Mutating a nanobody against a RelE/StbE family toxin

The target was a type II toxin-antitoxin system mRNA interferase toxin of the RelE/StbE family, from Pseudomonadota.

Target sequence: MAKPFSLRWSRFSVADRLAIFDYLDERNPQAASANDLAIEKQIERLRRFPMLGKTGRIEGTRELMIKGTPYFVAYQLERSTVRILRILHTSQLWPPGSD

Starting nanobody, numbered sequentially along the chain: QVQLVESGGGLVQPGGSLRLSCAASGSISVFLAAGWYRQAPGKQRELVAHIHASGRTKYADSVKGRFTISRDNAKNTVYLQMNSLKPEDTAVYYCNERPFLLDPDTGFYTLTKGSWGQGTQVTVSS

This is the structural model for those sequences.
């Protein structure tokens, strides 16, 4: 296997992760923890398997469905870096402003 | 790099109180979550209390109502207030924190691997 990619998070994806945890924690703290762990573990796999996500709705991006959760990760590949752009619920409007 | 230093352990009588501190230092970071864990001799490390950036907390059943986790964001310090201590609380207490670290050149963040401190001994003895 080639060298793992570097993993970088946009400020929006950091905010998304925190907001998801906060939302779930109000309803079910165990689900909040389980979902957050799943998100992190599956995003981490992109370092070794950057093509795991499908071609994304926005040109130049890819999307990875986080198994066991209703969330997906929008990301892009640049050189040897995986750039995490957003973490969104599958029911959310994406791309933004598409009405 | 984030460096963690636990303090505040000691010897205390049953029913006593201690306040543990976990001070973090290093680069500009975004706090995601922190936890206090403990390990008694011959046992595995177990979660005691957890606090999320949202302010939400979680406790092991064995410490609910006696322990309180909190964070002072200005000091980058996480606390564990331990009241009504019992002999079974005797253990080495560790904190763990996983911040996002800003790369000012790119504006992107790196999630650090979980950082652990060296631990602080709490002994509850009659």
């Amino acid at each position: 296997m080639a060298k793992p990619f570097s993993l970088r998070w946009s400020r929006f994806s950091v905010a998304d992760r925190l907001a998801i945890f906060d939302y779930l924690d109000e309803r079910n703290p165990q689900a909040a923890s389980a979902n957050d762990l799943a998100i992190e573990k599956q995003i981490e796999r992109l370092r070794r398997f950057p093509m795991l996500g499908k071609t994304g709705r926005i040109e130049g991006t890819r999307e990875l469905m986080i198994k066991g959760t209703p969330y997906f990760v929008a990301y892009q590949l640049e050189r040897s870096t995986v750039r995490i752009l957003r973490i969104l619920h599958t029911s959310q409007l994406w791309p933004p402003g598409s009405d | 790099q984030v460096q963690l230093v636990e303090s505040g352990g000691g010897l205390v009588q049953p029913g006593g109180s201690l306040r543990l501190s976990c001070a973090a230092s290093g680069s500009i970071s975004v706090f995601l979550a922190a936890g206090w864990y403990r390990q008694a001799p011959g046992k595995q490390r177990e979660l005691v209390a957890h606090i999320h950036a949202s302010g939400r907390t979680k406790y092991a059943d064995s410490v609910k109502g006696r322990f309180t986790i909190s964070r002072d964001n200005a000091k980058n310090t996480v606390y564990l207030q331990m009241n009504s201590l019992k002999p079974e609380d005797t253990a080495v207490y560790y904190c763990n924190e996983r911040p996002f670290l800003l790369d000012p050149d790119t504006g992107f963040y790196t999630l650090t691997k979980g950082s652990w401190g060296q631990g602080t001994q709490v002994t509850v003895s009659s």

Every structure and binding outcome here came from computation rather than experiment.

1. In the Lys58Leu candidate, the predicted interaction with the target was preserved. Neither the charged lysine nor the nonpolar leucine made a steady contact from this position in the binder's CDR2 loop, which probably explains the indifference. The starting nanobody remained the parent, the design to beat.

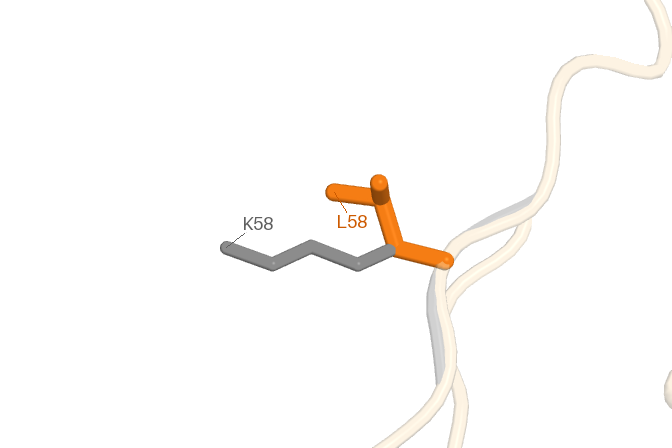
Lys58Leu, with the old side chain gray and the new one orange; target residues, blue in these close-ups, are too distant to appear here. Only one of the repeated predictions is pictured each time, with dashes for its possible hydrogen bonds; the text counts only contacts that most of the models share.

2. My read on Ser54Phe + Arg56Lys + Phe100Val + Tyr109Ser was a large loss in predicted affinity. In the parent, binder Arg56 formed a salt bridge with target Asp25, while the CDR3 rings of Phe100 and Tyr109 both lay against target Val14. Removing both rings may have stripped away important packing, but the candidate could not be placed reliably on the target, and I couldn't blame any one mutation.

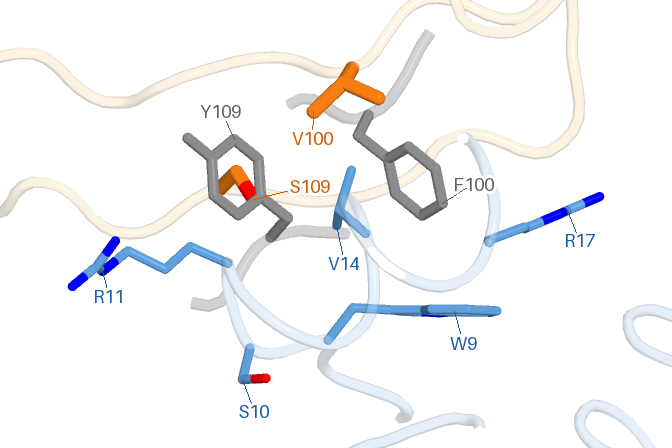
Tyr109Ser + Phe100Val, shown with target Trp9, Arg11, Val14 and Arg17.

3. After Tyr109Met, the binder showed parity with the parent in computed affinity. Methionine kept the packing against target Arg11 and Val14, and the hydrogen bond between the binder's backbone and that of target Trp9. A long nonpolar side chain could apparently stand in for the ring. With nothing gained, tyrosine stayed.

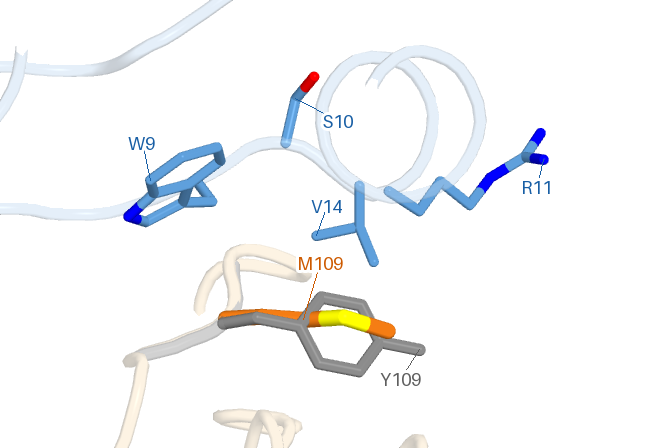
Tyr109Met beside target Trp9, Ser10, Arg11 and Val14.

4. When the binder took on Leu32Tyr + Ser54Asn + Phe100Tyr + Phe108Trp, the result was an improvement in predicted binding. In CDR1, Leu32 had only grazed target Arg17 and Leu18. Tyrosine packed against both and against target Asp36, and hydrogen-bonded to Arg17 and Asp36. In CDR2, Ser54 had just brushed target Asp22, whereas asparagine hydrogen-bonded to target Asp22 and Asp25 and rested on Phe21. In CDR3, Tyr100 kept the packing against target Trp9 and Val14 and added a hydrogen bond to Arg17, while Trp108 covered the same target residues as before: Arg8, Trp9, Ser10 and Arg83. Hydroxyls and amides plausibly suited the target's charged helical surface, though no mutation could be credited alone. This candidate became the parent.

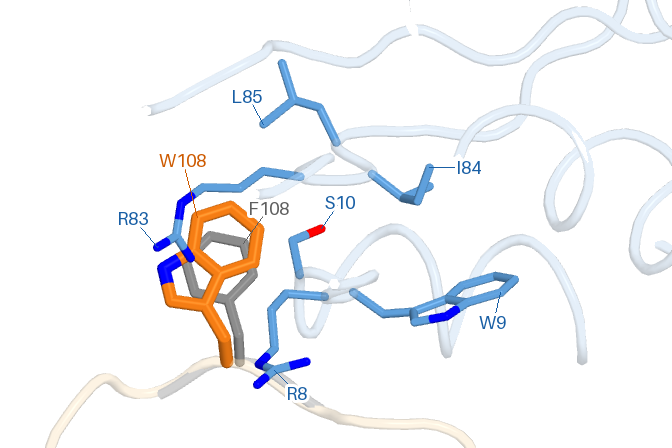
Phe108Trp with target Arg8, Trp9, Ser10, Arg83, Ile84 and Leu85.

5. In the His52Tyr + Arg56Leu + Arg98Val + Tyr100Phe candidate, the modelled interaction was greatly weakened. No trustworthy complex emerged, so I could reason only from the parent, where binder His52 leaned on target Phe21. Leucine and valine could not reproduce the arginines' salt bridges to target Asp25 and Glu40, and phenylalanine lacked a hydroxyl to offer target Arg17. Which change mattered was unresolved, and none was kept.

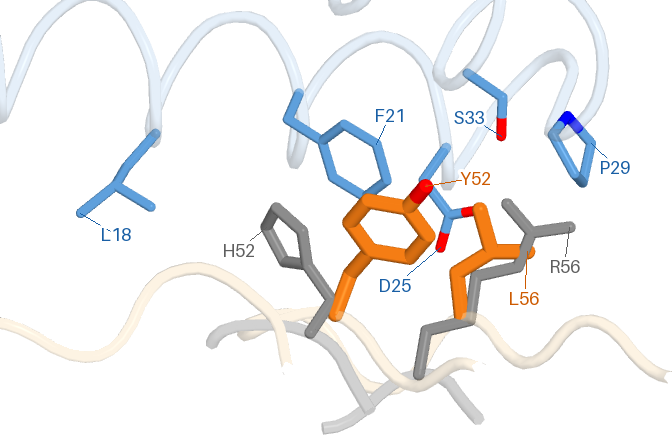
Arg56Leu + His52Tyr near target Leu18, Phe21, Asp25 and Pro29.

6. For Ala33Glu, my read of the prediction was a probable gain in affinity. Neither side chain at this CDR1 position held a steady contact with the target, so the contacts did not explain the gain. Glu33 was carried forward into the parent.

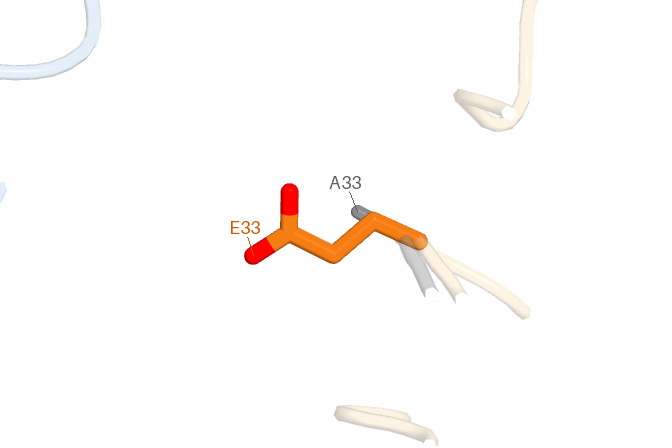
Ala33Glu, with no target residue near enough to draw.

7. After Lys113Ser, predicted affinity stayed level with the parent's. The CDR3 lysine had sat near target Arg47, one positive charge beside another. Serine removed that pairing and made no lasting contact of its own, which suggested that any repulsion had cost little. The parent kept lysine.

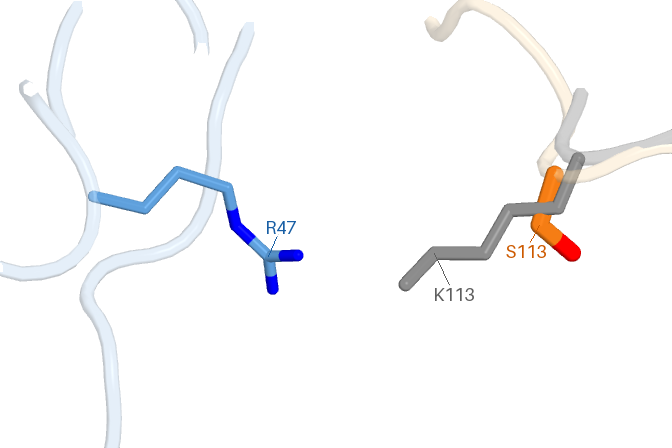
Lys113Ser and target Arg47.

8. Giving the binder Arg56His resulted in a loss of predicted binding. Arginine had lain against target Phe21 and formed a salt bridge with Asp25, whereas histidine offered only a hydrogen bond to Asp25. A shorter, mostly neutral side chain was presumably a poorer partner for this carboxylate. Arginine stayed.

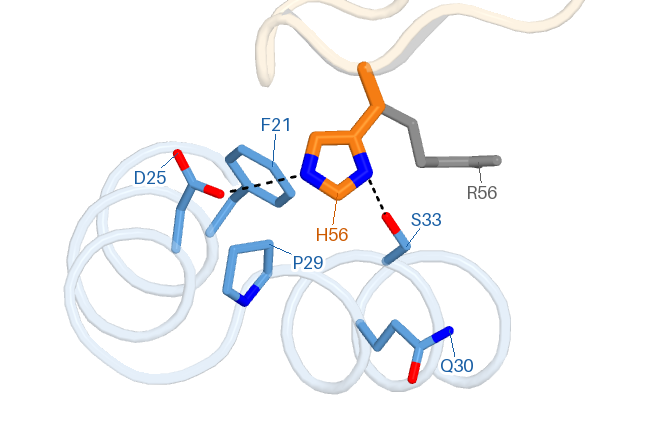
Arg56His with target Phe21, Asp25, Pro29 and Ser33.

9. In the Pro99Leu candidate, the computed interaction was strengthened. Neither residue engaged the target consistently, so the contacts gave no explanation. Replacing a rigid proline might have let CDR3 settle differently, but that was conjecture. Leu99 joined the parent.

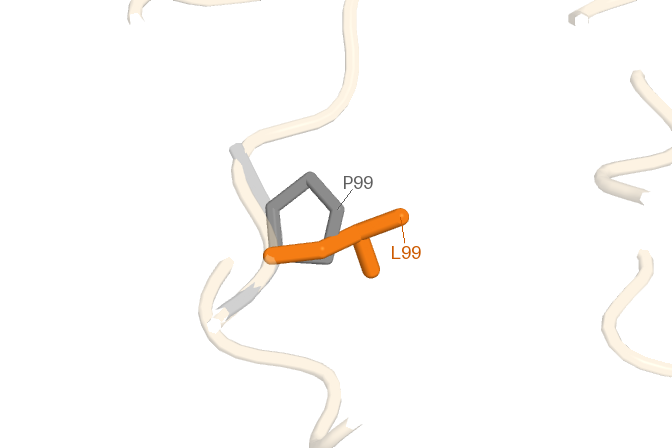
Pro99Leu, with no target residue in drawing range.

10. I read Arg98Ser + Tyr100Lys + Thr110Leu + Leu111Ser as a steep drop in expected affinity. The candidate had no dependable binding arrangement and was dropped. In the parent, binder Thr110 and Leu111 only skimmed the target, Arg98 paired with target Glu40, and Tyr100 engaged target Trp9, Val14 and Arg17. Trading that ring for a positive charge near Arg17 was one plausible cause among the four changes.

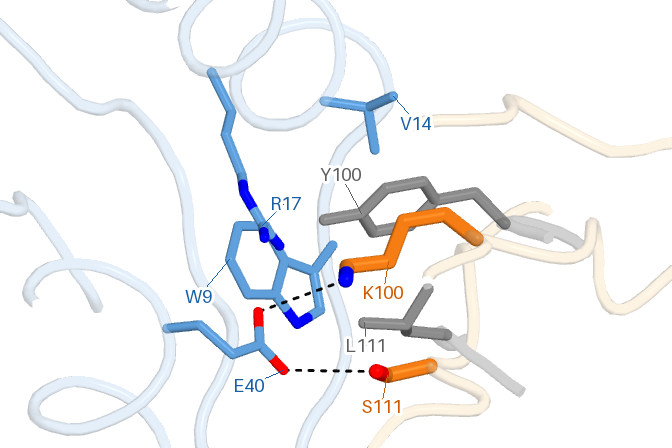
Tyr100Lys + Leu111Ser with target Trp9, Val14, Arg17 and Glu40.

11. After Tyr109Asp, the binder showed a large loss in predicted affinity relative to the parent. The backbone hydrogen bond to target Trp9 survived, as did contact with Val14, but packing against Trp9 and Arg11 disappeared. Aspartate gained no salt bridge with target Arg11 either. Since methionine had been tolerated, this position seemed to need nonpolar bulk, which a short, charged side chain could not supply. Tyrosine was retained.

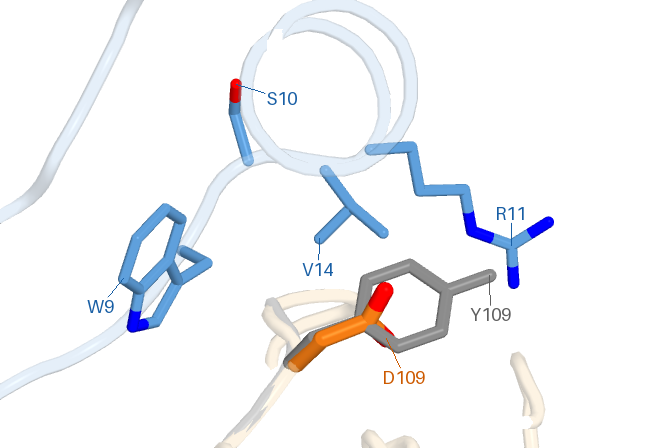
Tyr109Asp beside target Trp9, Ser10, Arg11 and Val14.

12. When the binder took on Tyr32Ala + Ala53Ser + Arg98Tyr + Thr110Ala, the result was far poorer modelled binding. Binder Ala32 lost the hydrogen bonds to target Arg17 and Asp36, along with the ring's packing. Binder Tyr98 gave up the bridge to target Glu40, and the unmutated Arg56 lost a hydrogen bond to target Ser33. Binder Ser53 still hardly reached target Leu18, although Ala110 now rested against target Arg8. Losing Tyr32 was a likely contributor, but it was not tested alone. The parent stood.

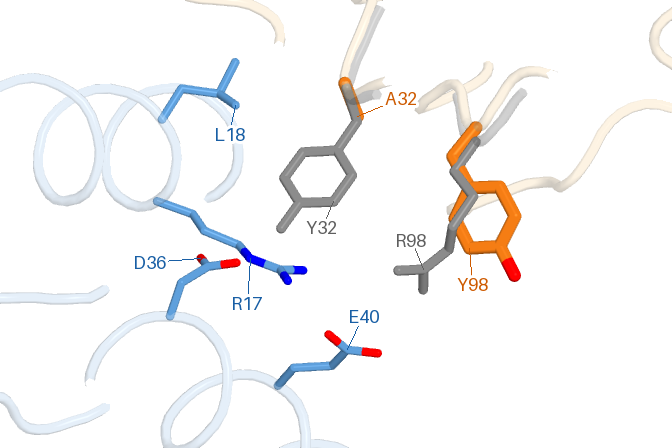
Tyr32Ala + Arg98Tyr with target Arg17, Leu18, Asp36 and Glu40.

13. In the Tyr32Phe + Arg98Lys + Tyr109Arg + Leu111Ile candidate, the predicted interaction was severely weakened. Three mutations were conservative, yet binder Phe32 lacked the hydroxyl for bonding to target Arg17 and Asp36. The fourth put a positive charge where tyrosine had lain against target Arg11. Either could have hurt, but there was no credible complex to inspect, and the set was discarded.

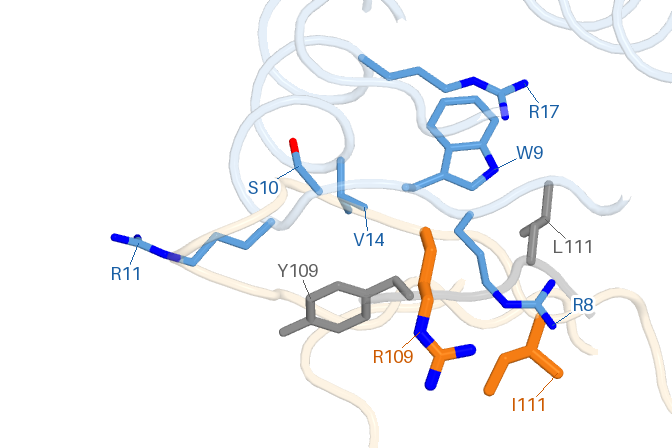
Tyr109Arg + Leu111Ile, shown with target Trp9, Arg11, Val14 and Arg17.

14. My read on Tyr100Arg was a major loss in computed affinity. Tyrosine had covered target Trp9 and Val14 and hydrogen-bonded to Arg17, while arginine made only glancing contact with Val14 and Leu18. The binder also shifted: its Val30 left target Val14, and its Tyr32 and Arg56 lost their hydrogen bonds to target Asp36 and Ser33, respectively. I inferred that the ring anchored the wider interface, in a spot ill suited to positive charge. Tyr100 stayed.

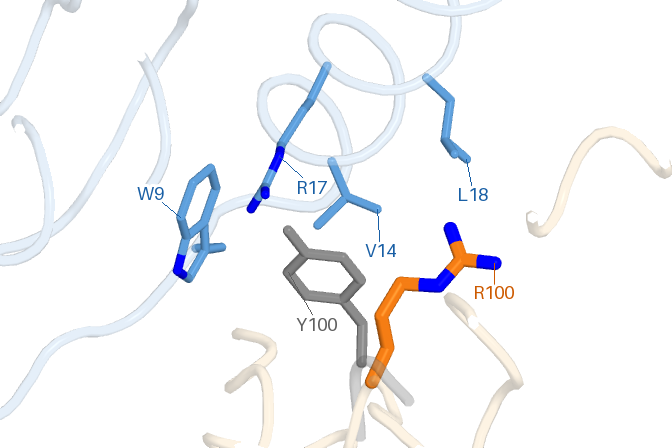
Tyr100Arg with target Trp9, Val14, Arg17 and Leu18.

15. After Arg98Ile, the binder roughly matched the parent in predicted affinity. Arginine had bridged to target Glu40 but also sat near the positive target Arg17. Isoleucine did neither, so lost attraction and relieved repulsion may have cancelled. That cautioned against blaming this bridge for the earlier combined losses. The parent was unchanged.

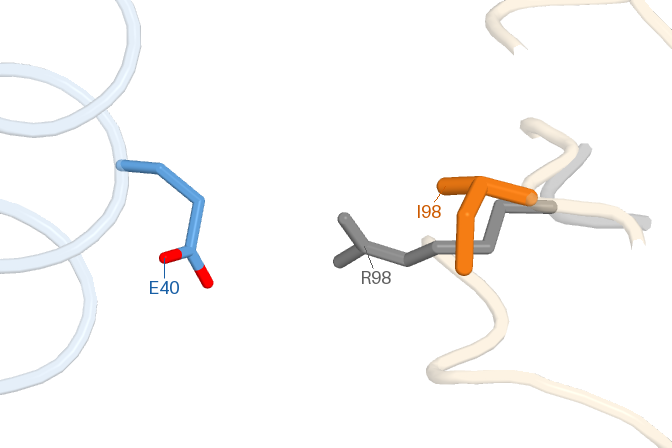
Arg98Ile and target Glu40.

16. Giving the binder Trp108Gly led to weaker predicted binding. Tryptophan had spread across target Arg8, Trp9, Ser10, Arg83 and Leu85, whereas glycine scarcely reached Trp9. This patch, formed mostly by strands, apparently rewarded a broad side chain, and tryptophan was kept.

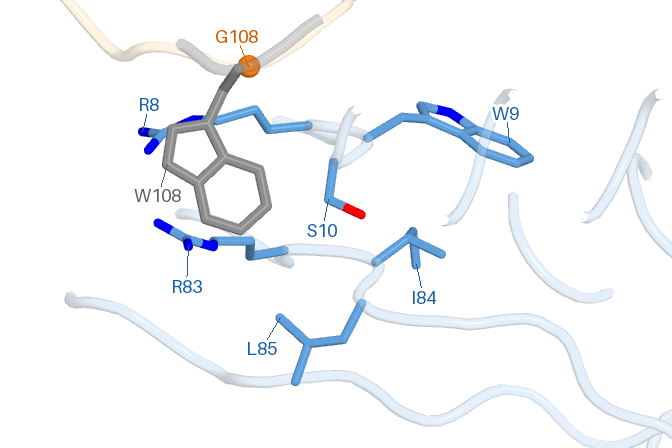
Trp108Gly with target Arg8, Trp9, Ser10, Arg83 and Leu85.

The best design overall was candidate 9, carrying Leu32Tyr + Ala33Glu + Ser54Asn + Pro99Leu + Phe100Tyr + Phe108Trp. It was predicted to bind far better than the starting nanobody, with a confidently modelled interface.

Final sequence: QVQLVESGGGLVQPGGSLRLSCAASGSISVFYEAGWYRQAPGKQRELVAHIHANGRTKYADSVKGRFTISRDNAKNTVYLQMNSLKPEDTAVYYCNERLYLLDPDTGWYTLTKGSWGQGTQVTVSS

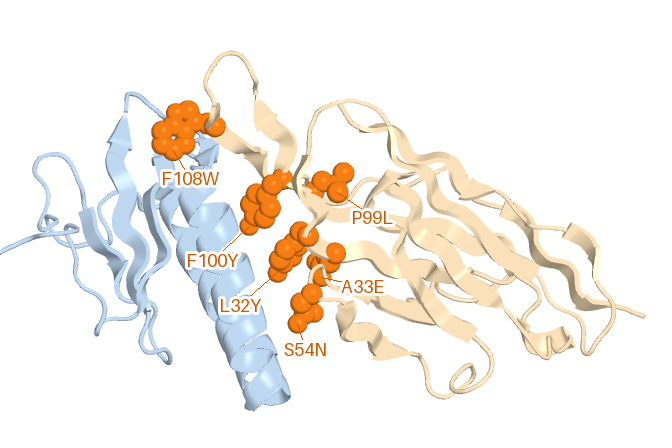
The whole final complex, with the target pale blue, the binder pale orange and side chains that differ from the start as orange spheres.

So what did this target want? Around target Trp9 and Val14, the predictions favored bulky, largely nonpolar CDR3 side chains: an aromatic ring at binder position 100, a broad ring at 108, and tyrosine or methionine at 109, whose backbone bonded to Trp9. Along the target's helices, they favored binder Arg56 opposite target Asp25. They also favored, as part of a group, hydrogen bonds from binder Tyr32, Asn54 and Tyr100 to target Arg17, Asp22, Asp25 and Asp36. Binder Glu33 and Leu99 helped without steady contact, while positions 58, 98 and 113 tolerated the single mutations tried. The changes to avoid, by these predictions, were arginine at 100, aspartate at 109, glycine at 108 and histidine at 56.